How can a small helical protein grip a surface where oily side chains lie among charged ones? That was the problem posed by this site on an AAA+ ATPase domain-containing protein. Its helices and loops mixed nonpolar residues with glutamates and arginines, and covering the former risked stripping water from the latter.

The target sequence was: MPSFDDILGQERAVGVLRRALGSGRLHHAWIFHGPAGVGKRTTAEAFAALLLDPTAAPNLAGELQVDPGSAAQRLLSAGSHPDLHVVNKELAEFSRDDGTRRGKQRSIPIEVVREFLIEPATRSAGDGAAGARARRVFIVDEAHLMQGPSANAALKILEEPPAGVVFILITDDESALLPTIRSRCQRVAFTPLDGAAMRAWMQASGLQLDPAQEAWLLEFADGSPGRVATALETGLYEWAGVVEPMLAQFERGRSPEALGQTISSLVDAWAKAEVEKKDNASKDIANKAGADHMFNLLANWARRRLRAAAERGADTGPAAAAVDAIDDAQRRLETNVNMTLVFDGLAARLGS

The starting binder, a 94-residue miniprotein, was: MSELKKILAEIFFKLISMLVQMYGKDPDALKELRKIIQKLIEVVENGADPDEIEELLDEIEEFLERYGDYDEELAEEILEDIEEYREKEKEEEE

Predicted complex (target, then binder):
Amino acid sequence: MPSFDDILGQERAVGVLRRALGSGRLHHAWIFHGPAGVGKRTTAEAFAALLLDPTAAPNLAGELQVDPGSAAQRLLSAGSHPDLHVVNKELAEFSRDDGTRRGKQRSIPIEVVREFLIEPATRSAGDGAAGARARRVFIVDEAHLMQGPSANAALKILEEPPAGVVFILITDDESALLPTIRSRCQRVAFTPLDGAAMRAWMQASGLQLDPAQEAWLLEFADGSPGRVATALETGLYEWAGVVEPMLAQFERGRSPEALGQTISSLVDAWAKAEVEKKDNASKDIANKAGADHMFNLLANWARRRLRAAAERGADTGPAAAAVDAIDDAQRRLETNVNMTLVFDGLAARLGS
Amino acid sequence: MSELKKILAEIFFKLISMLVQMYGKDPDALKELRKIIQKLIEVVENGADPDEIEELLDEIEEFLERYGDYDEELAEEILEDIEEYREKEKEEEE
Repeated sequence: MPSFDDILGQERAVGVLRRALGSGRLHHAWIFHGPAGVGKRTTAEAFAALLLDPTAAPNLAGELQVDPGSAAQRLLSAGSHPDLHVVNKELAEFSRDDGTRRGKQRSIPIEVVREFLIEPATRSAGDGAAGARARRVFIVDEAHLMQGPSANAALKILEEPPAGVVFILITDDESALLPTIRSRCQRVAFTPLDGAAMRAWMQASGLQLDPAQEAWLLEFADGSPGRVATALETGLYEWAGVVEPMLAQFERGRSPEALGQTISSLVDAWAKAEVEKKDNASKDIANKAGADHMFNLLANWARRRLRAAAERGADTGPAAAAVDAIDDAQRRLETNVNMTLVFDGLAARLGS
Repeated sequence: MSELKKILAEIFFKLISMLVQMYGKDPDALKELRKIIQKLIEVVENGADPDEIEELLDEIEEFLERYGDYDEELAEEILEDIEEYREKEKEEEE
């Protein structure tokens, strides 16, 4: 189970949480907001571990620590602690409602909020663990995906929280949350890690990278360890080695013939490899995931191009048009346009 | 697109598939394949003289002799494409 001491580069966020724990004025509802992949979920888990574990006690510096061998920590590490509830869009699969189970898992539907947040939070109290700071903790991951009726249902429990229950909303888009939800929560800001913290994180992770790969990953990550992990898991540096030389031809006034098909071939090959790892895996789901990875790569290239043009004092129009083209292509794929057509169209638009 | 250029493109896309399959398995093989793919990108996009292309095809064959076991079916398909390229090149010389 992660501890606050394992959280790199978020000293301010951790400090806010430590002060709240030490003050005896523990707010019932929290929003952890900031860029994806910078440690919000890990910090929420560490905070929950301190809240739920009766062994949590101050060290010599006055900071709460848990016994890593405690019964609570063993249950938390196994993902089986009965008083920690993680609410996310994937819970739709387990809803009692047949229509919800058939959904595409693009939002947190009201049925998920009712069944996995409201009902467990309002269930008549057990005692919890004697001496713990909270009886139950709910982590709502990607809380901005609670929209319309879902958000309004959640607001009711946040307005009248059951005793001993703590809610932690995690989002990379705080502005998408209802203002009324935001007003009931203490907000904790998470920021991109700086270069020193990113290097410390990479060292702590035991990564053995050559200098070119490391430099590429640090630039791609933009202060997000989660983006490094995803890029390594996907093999995105290898995709970059194929795609980026082609993209560079646009900067020289050339139009690479094979760009669209190359992008499509990388995504298709990746998706095929992913479904071969698992029985009953969906090629359609894998294609969508691979396309998202490719769009992250293309967006990174376009952002770098725009920054470089601005730094040189050059015309930023072509780079800005590339950003727009990539954004439009991503939206077209979301509307179920054929992936090959989307990438062919994008390649043509970048070369026109 | 010429028949020869279409065959080179087919080889390229199959090597892309192999690159994805090799990820996480053999760093030396992956490094070598990356270099081959970079050369093939230049040939497909900018052209090259016939001797340079033949050297690249030889390099691909040598790579597949060492590492083709990762996907024997795909390696065989690439070898067939190389043979087809060489056969079509002779026809165009006539």

Every structure and outcome here was computed, and none was measured in an experiment. Residues numbered above 200 belong to the target, and the others to the binder. Each variant was built on, and compared with, the best design up to that point, the working design.

In the I16L/S17K/Y23I/E45R variant, predicted recognition of the target was poorer. Y23, in the loop after the binder's first helix, had hydrogen-bonded to the L232 backbone and rested against L232, T234, G235 and E238; isoleucine reached only G235 and E238. On the second helix, R45 gave up glutamate's hydrogen bonds to the E257 and A258 backbone and sat near the similarly charged R252. L16 traded S265 for T262, K17 found no lasting partner, and I41 lost M246. No single change could be blamed.

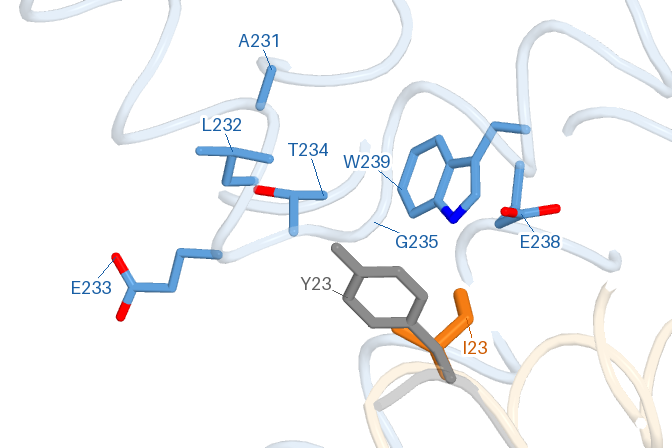
Y23I beside target residues L232, T234, G235 and E238, with the old side chain gray, the new one orange and the target blue. Here and below, any dashes link polar atoms that lie close in one sampled model; the text counts only contacts that most of the models share.

For I37W/Q38I/E45N/N46F, all on the second helix, the consequence was far weaker predicted binding. No reliable arrangement of the complex emerged, leaving only the old contacts to reason from. Q38 had hydrogen-bonded to the G241 backbone and E45 had held the loop around E257, while I37 and N46 had grazed V242 and R254, respectively. Lost hydrogen bonds, added bulk or both may have been responsible.

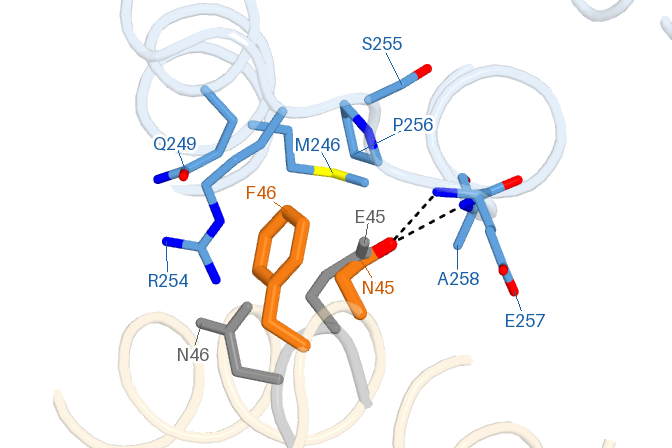
E45N and N46F with the target stretch from R254 to A258.

A9I, compared with the working design, was predicted to reduce affinity. Neither residue at this first-helix position made lasting contact with the target, yet I41 lost its packing against M246. Perhaps the larger, branched side chain shifted the binder's helices.

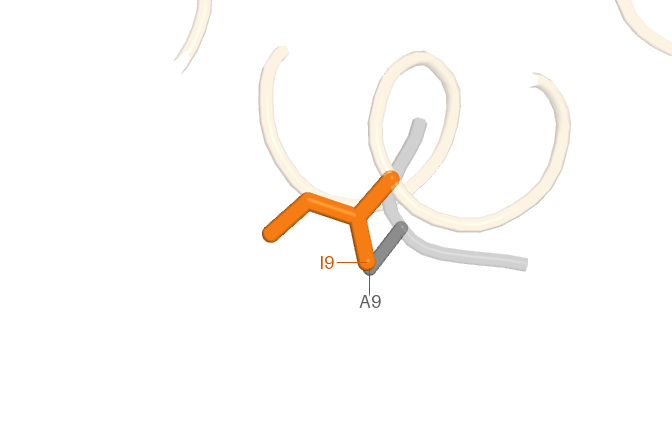
A9I, with no target residue near enough to be drawn.

For V20E, the computed binding outlook was strongly negative. Valine on the first helix had nestled against A269 and W270, whereas the variant could not be placed with confidence. A carboxylate there would probably shed water without finding a compensating partner.

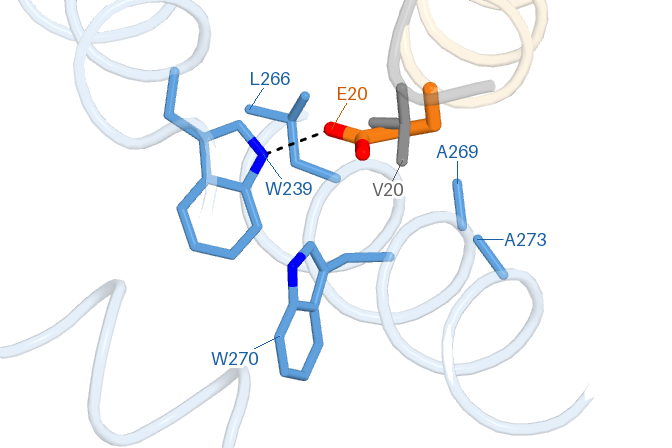
V20E among target residues L266, A269 and W270.

Following F13W/I16V/R34K/E45L, the modelled complex showed severely impaired binding and no dependable geometry. F13 had lain against Q261 and T262, I16 against V242, S265 and L266, and R34 had formed a salt bridge with E238. Leucine's side chain could not have supplied the hydrogen bonds of E45, although any of the changes might have contributed.

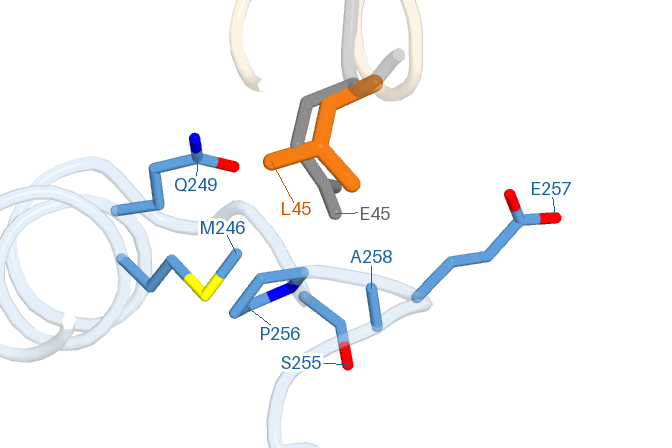
E45L, laid onto the earlier design's pose, near target residues P256, E257 and A258.

The predicted effect of I16V/L19I/R34L/I41L on complex formation was a loss. L34 still touched E238 but could not pair with its charge, and I19 merely brushed that glutamate, against which L19 had packed. Both V16 and L41 lost hold of V242, although F13 gained A258. Together, these mostly conservative swaps seemed to loosen the fit around E238 and V242.

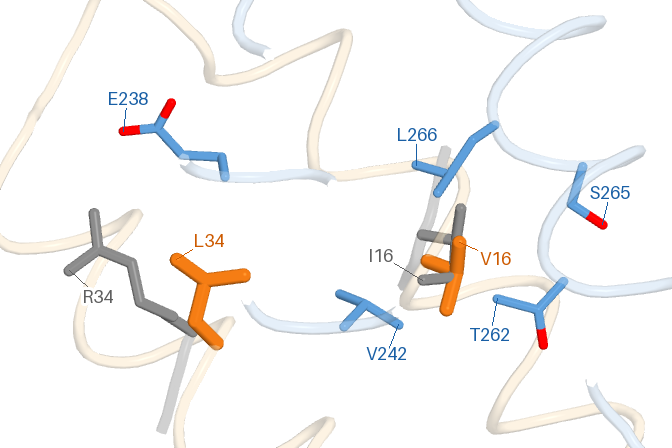
I16V and R34L with target residues E238, V242, T262 and L266.

In the L30R variant, modelled recognition of the target was far poorer. L30, on the second helix, had leaned on E238, so an arginine might have offered a salt bridge, but no convincing complex formed. The position may have needed leucine's compact shape more than an opposite charge.

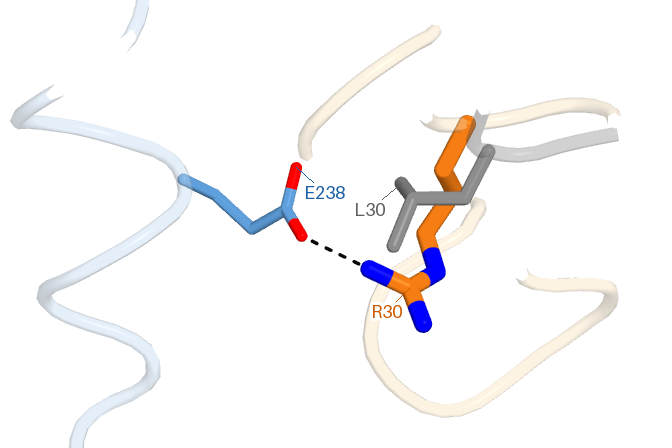
L30R next to target residue E238.

With K5E, predicted binding worsened sharply. K5, early in the first helix, had made a salt bridge with E257, and the variant's placement was uncertain. Reversing the charge presumably turned attraction into repulsion.

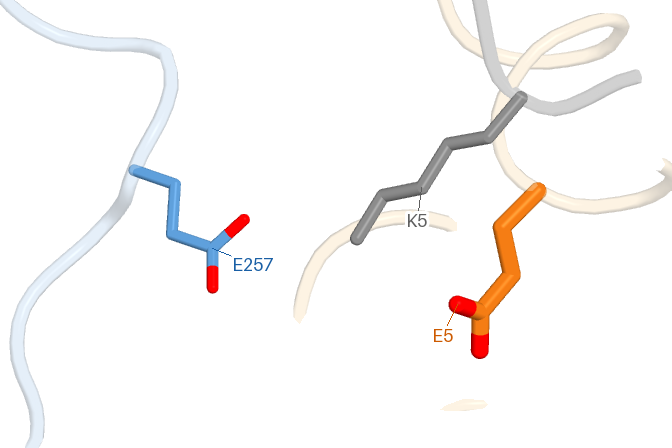
K5E next to target residue E257.

E45I was expected to lower affinity relative to the working design. Glutamate had packed against P256 and hydrogen-bonded to the backbone of E257 and A258; isoleucine settled against M246 and Q249 instead. This lone change suggested that nonpolar packing could not replace a carboxylate accepting hydrogen bonds from backbone amides.

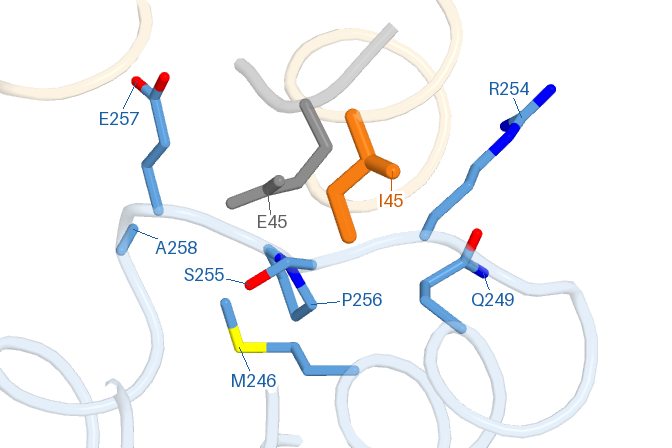
E45I with target residues M246, Q249, P256, E257 and A258.

The computed outlook for F12M was positive, and this variant became the working design. Phenylalanine on the first helix had pressed against M246 and T262, while methionine only skimmed A258 and T262. Elsewhere, Q38 gained packing against G241. A flexible chain may have let the helices seat better, but the contacts did not clearly explain the gain.

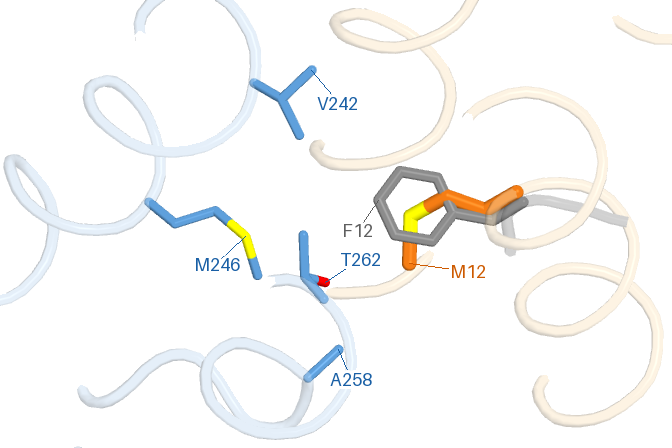
F12M among target residues V242, M246, A258 and T262.

Following L30Y, predicted binding was greatly impaired. Leucine had again been resting on E238, and with tyrosine no trustworthy binding mode appeared. Since both arginine and tyrosine fared badly, this spot seemed intolerant of larger, more polar side chains.

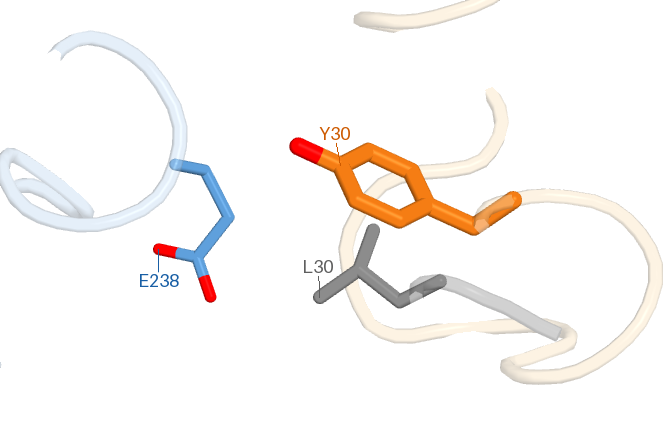
L30Y beside target residue E238.

For complex formation, S17L/Y23F/L30V/E45F meant a large predicted loss. S17 had only grazed A269, but the other changes removed the hydrogen-bonding groups of Y23 and E45 and shortened the side chain at position 30, against E238. The new contacts could not be established. E45F was a plausible suspect, given E45I, but was never tested alone.

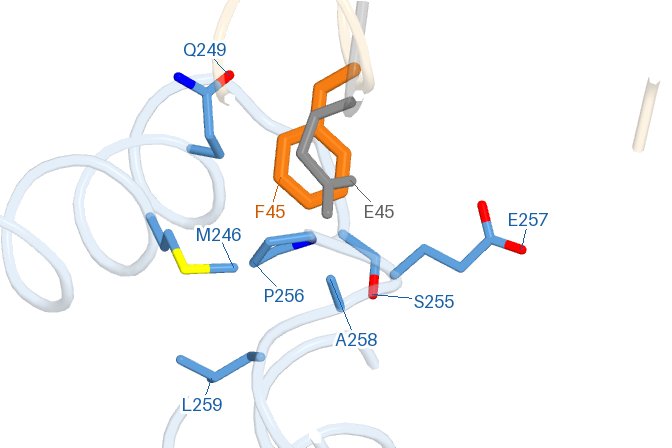
E45F near target residues M246, Q249 and S255 through L259.

In the I16V/S17T/Y23F/R34M variant, predicted recognition improved, and these changes joined F12M in the working design. M34 gave up the salt bridge but lay across E238, G241 and V242, as a long, flexible, nonpolar chain can. T17, with its extra methyl group, packed against A269. F23 lost L232, including the hydrogen bond, but picked up E233 and kept T234, G235 and E238. V16 exchanged V242 for S265, V20 gained L266, and Q38 lost its packing on G241. Better nonpolar fit may have outweighed the lost polar bonds. The credit belonged to the whole set, particularly as I16V and Y23F had also appeared in losing variants.

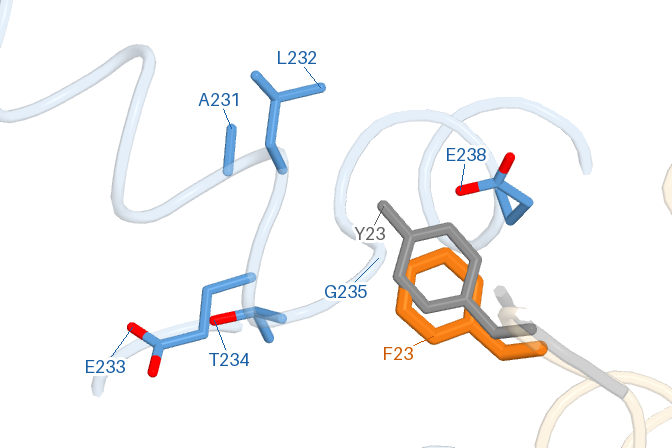
Y23F with target residues L232, E233, T234, G235 and E238.

With N46D, predicted binding held about level, and the change was not kept. A hydrogen bond from the second helix to R254 became a salt bridge, whose added attraction may have been offset by the cost of pulling water from the charges.

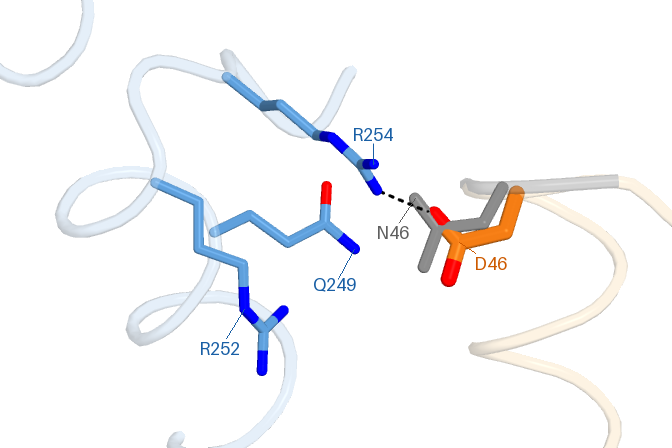
N46D with target residues Q249, R252 and R254.

The best design overall was therefore F12M/I16V/S17T/Y23F/R34M, which had a confidently modelled interface and was predicted to bind better than the start.

Its sequence was: MSELKKILAEIMFKLVTMLVQMFGKDPDALKELMKIIQKLIEVVENGADPDEIEELLDEIEEFLERYGDYDEELAEEILEDIEEYREKEKEEEE

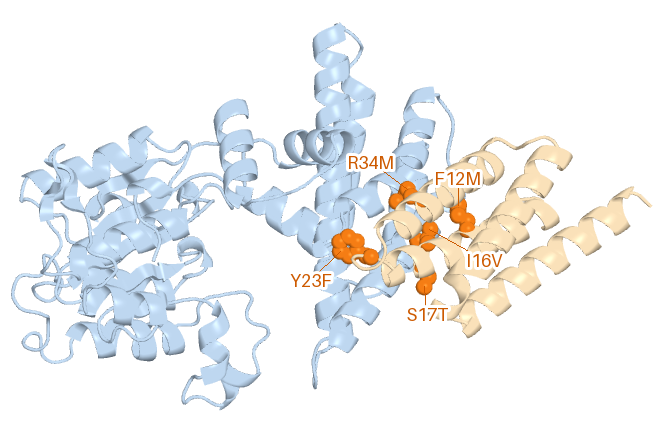
The whole final complex, with the target pale blue, the binder pale orange and the side chains that differ from the start as orange spheres.

What, then, did this target want? The predictions favored a largely nonpolar face. On the first helix, an aromatic F13 covered A258, Q261 and T262, while the small, branched V16, T17 and V20 fitted the patch formed by S265, L266, A269 and W270. An aromatic ring at position 23 lay along E233 to G235. On the second helix, L30, M34, I37 and I41 spanned E238, V242 and M246. Methionine was preferred to phenylalanine at position 12, whereas the choices at 16, 17, 23 and 34 were supported only in combination.

Around that face, the predictions favored keeping polar side chains that reached the target's backbone: E45 at E257 and A258 and, less certainly, Q38 at G241. Either asparagine or aspartate served opposite R254. They argued against extra bulk at position 9, glutamate at 20, large polar residues at 30 and replacing E45. They also opposed reversing the charge of K5, although in the final model it was M1 that met E257, and K31 that formed a salt bridge, with D210.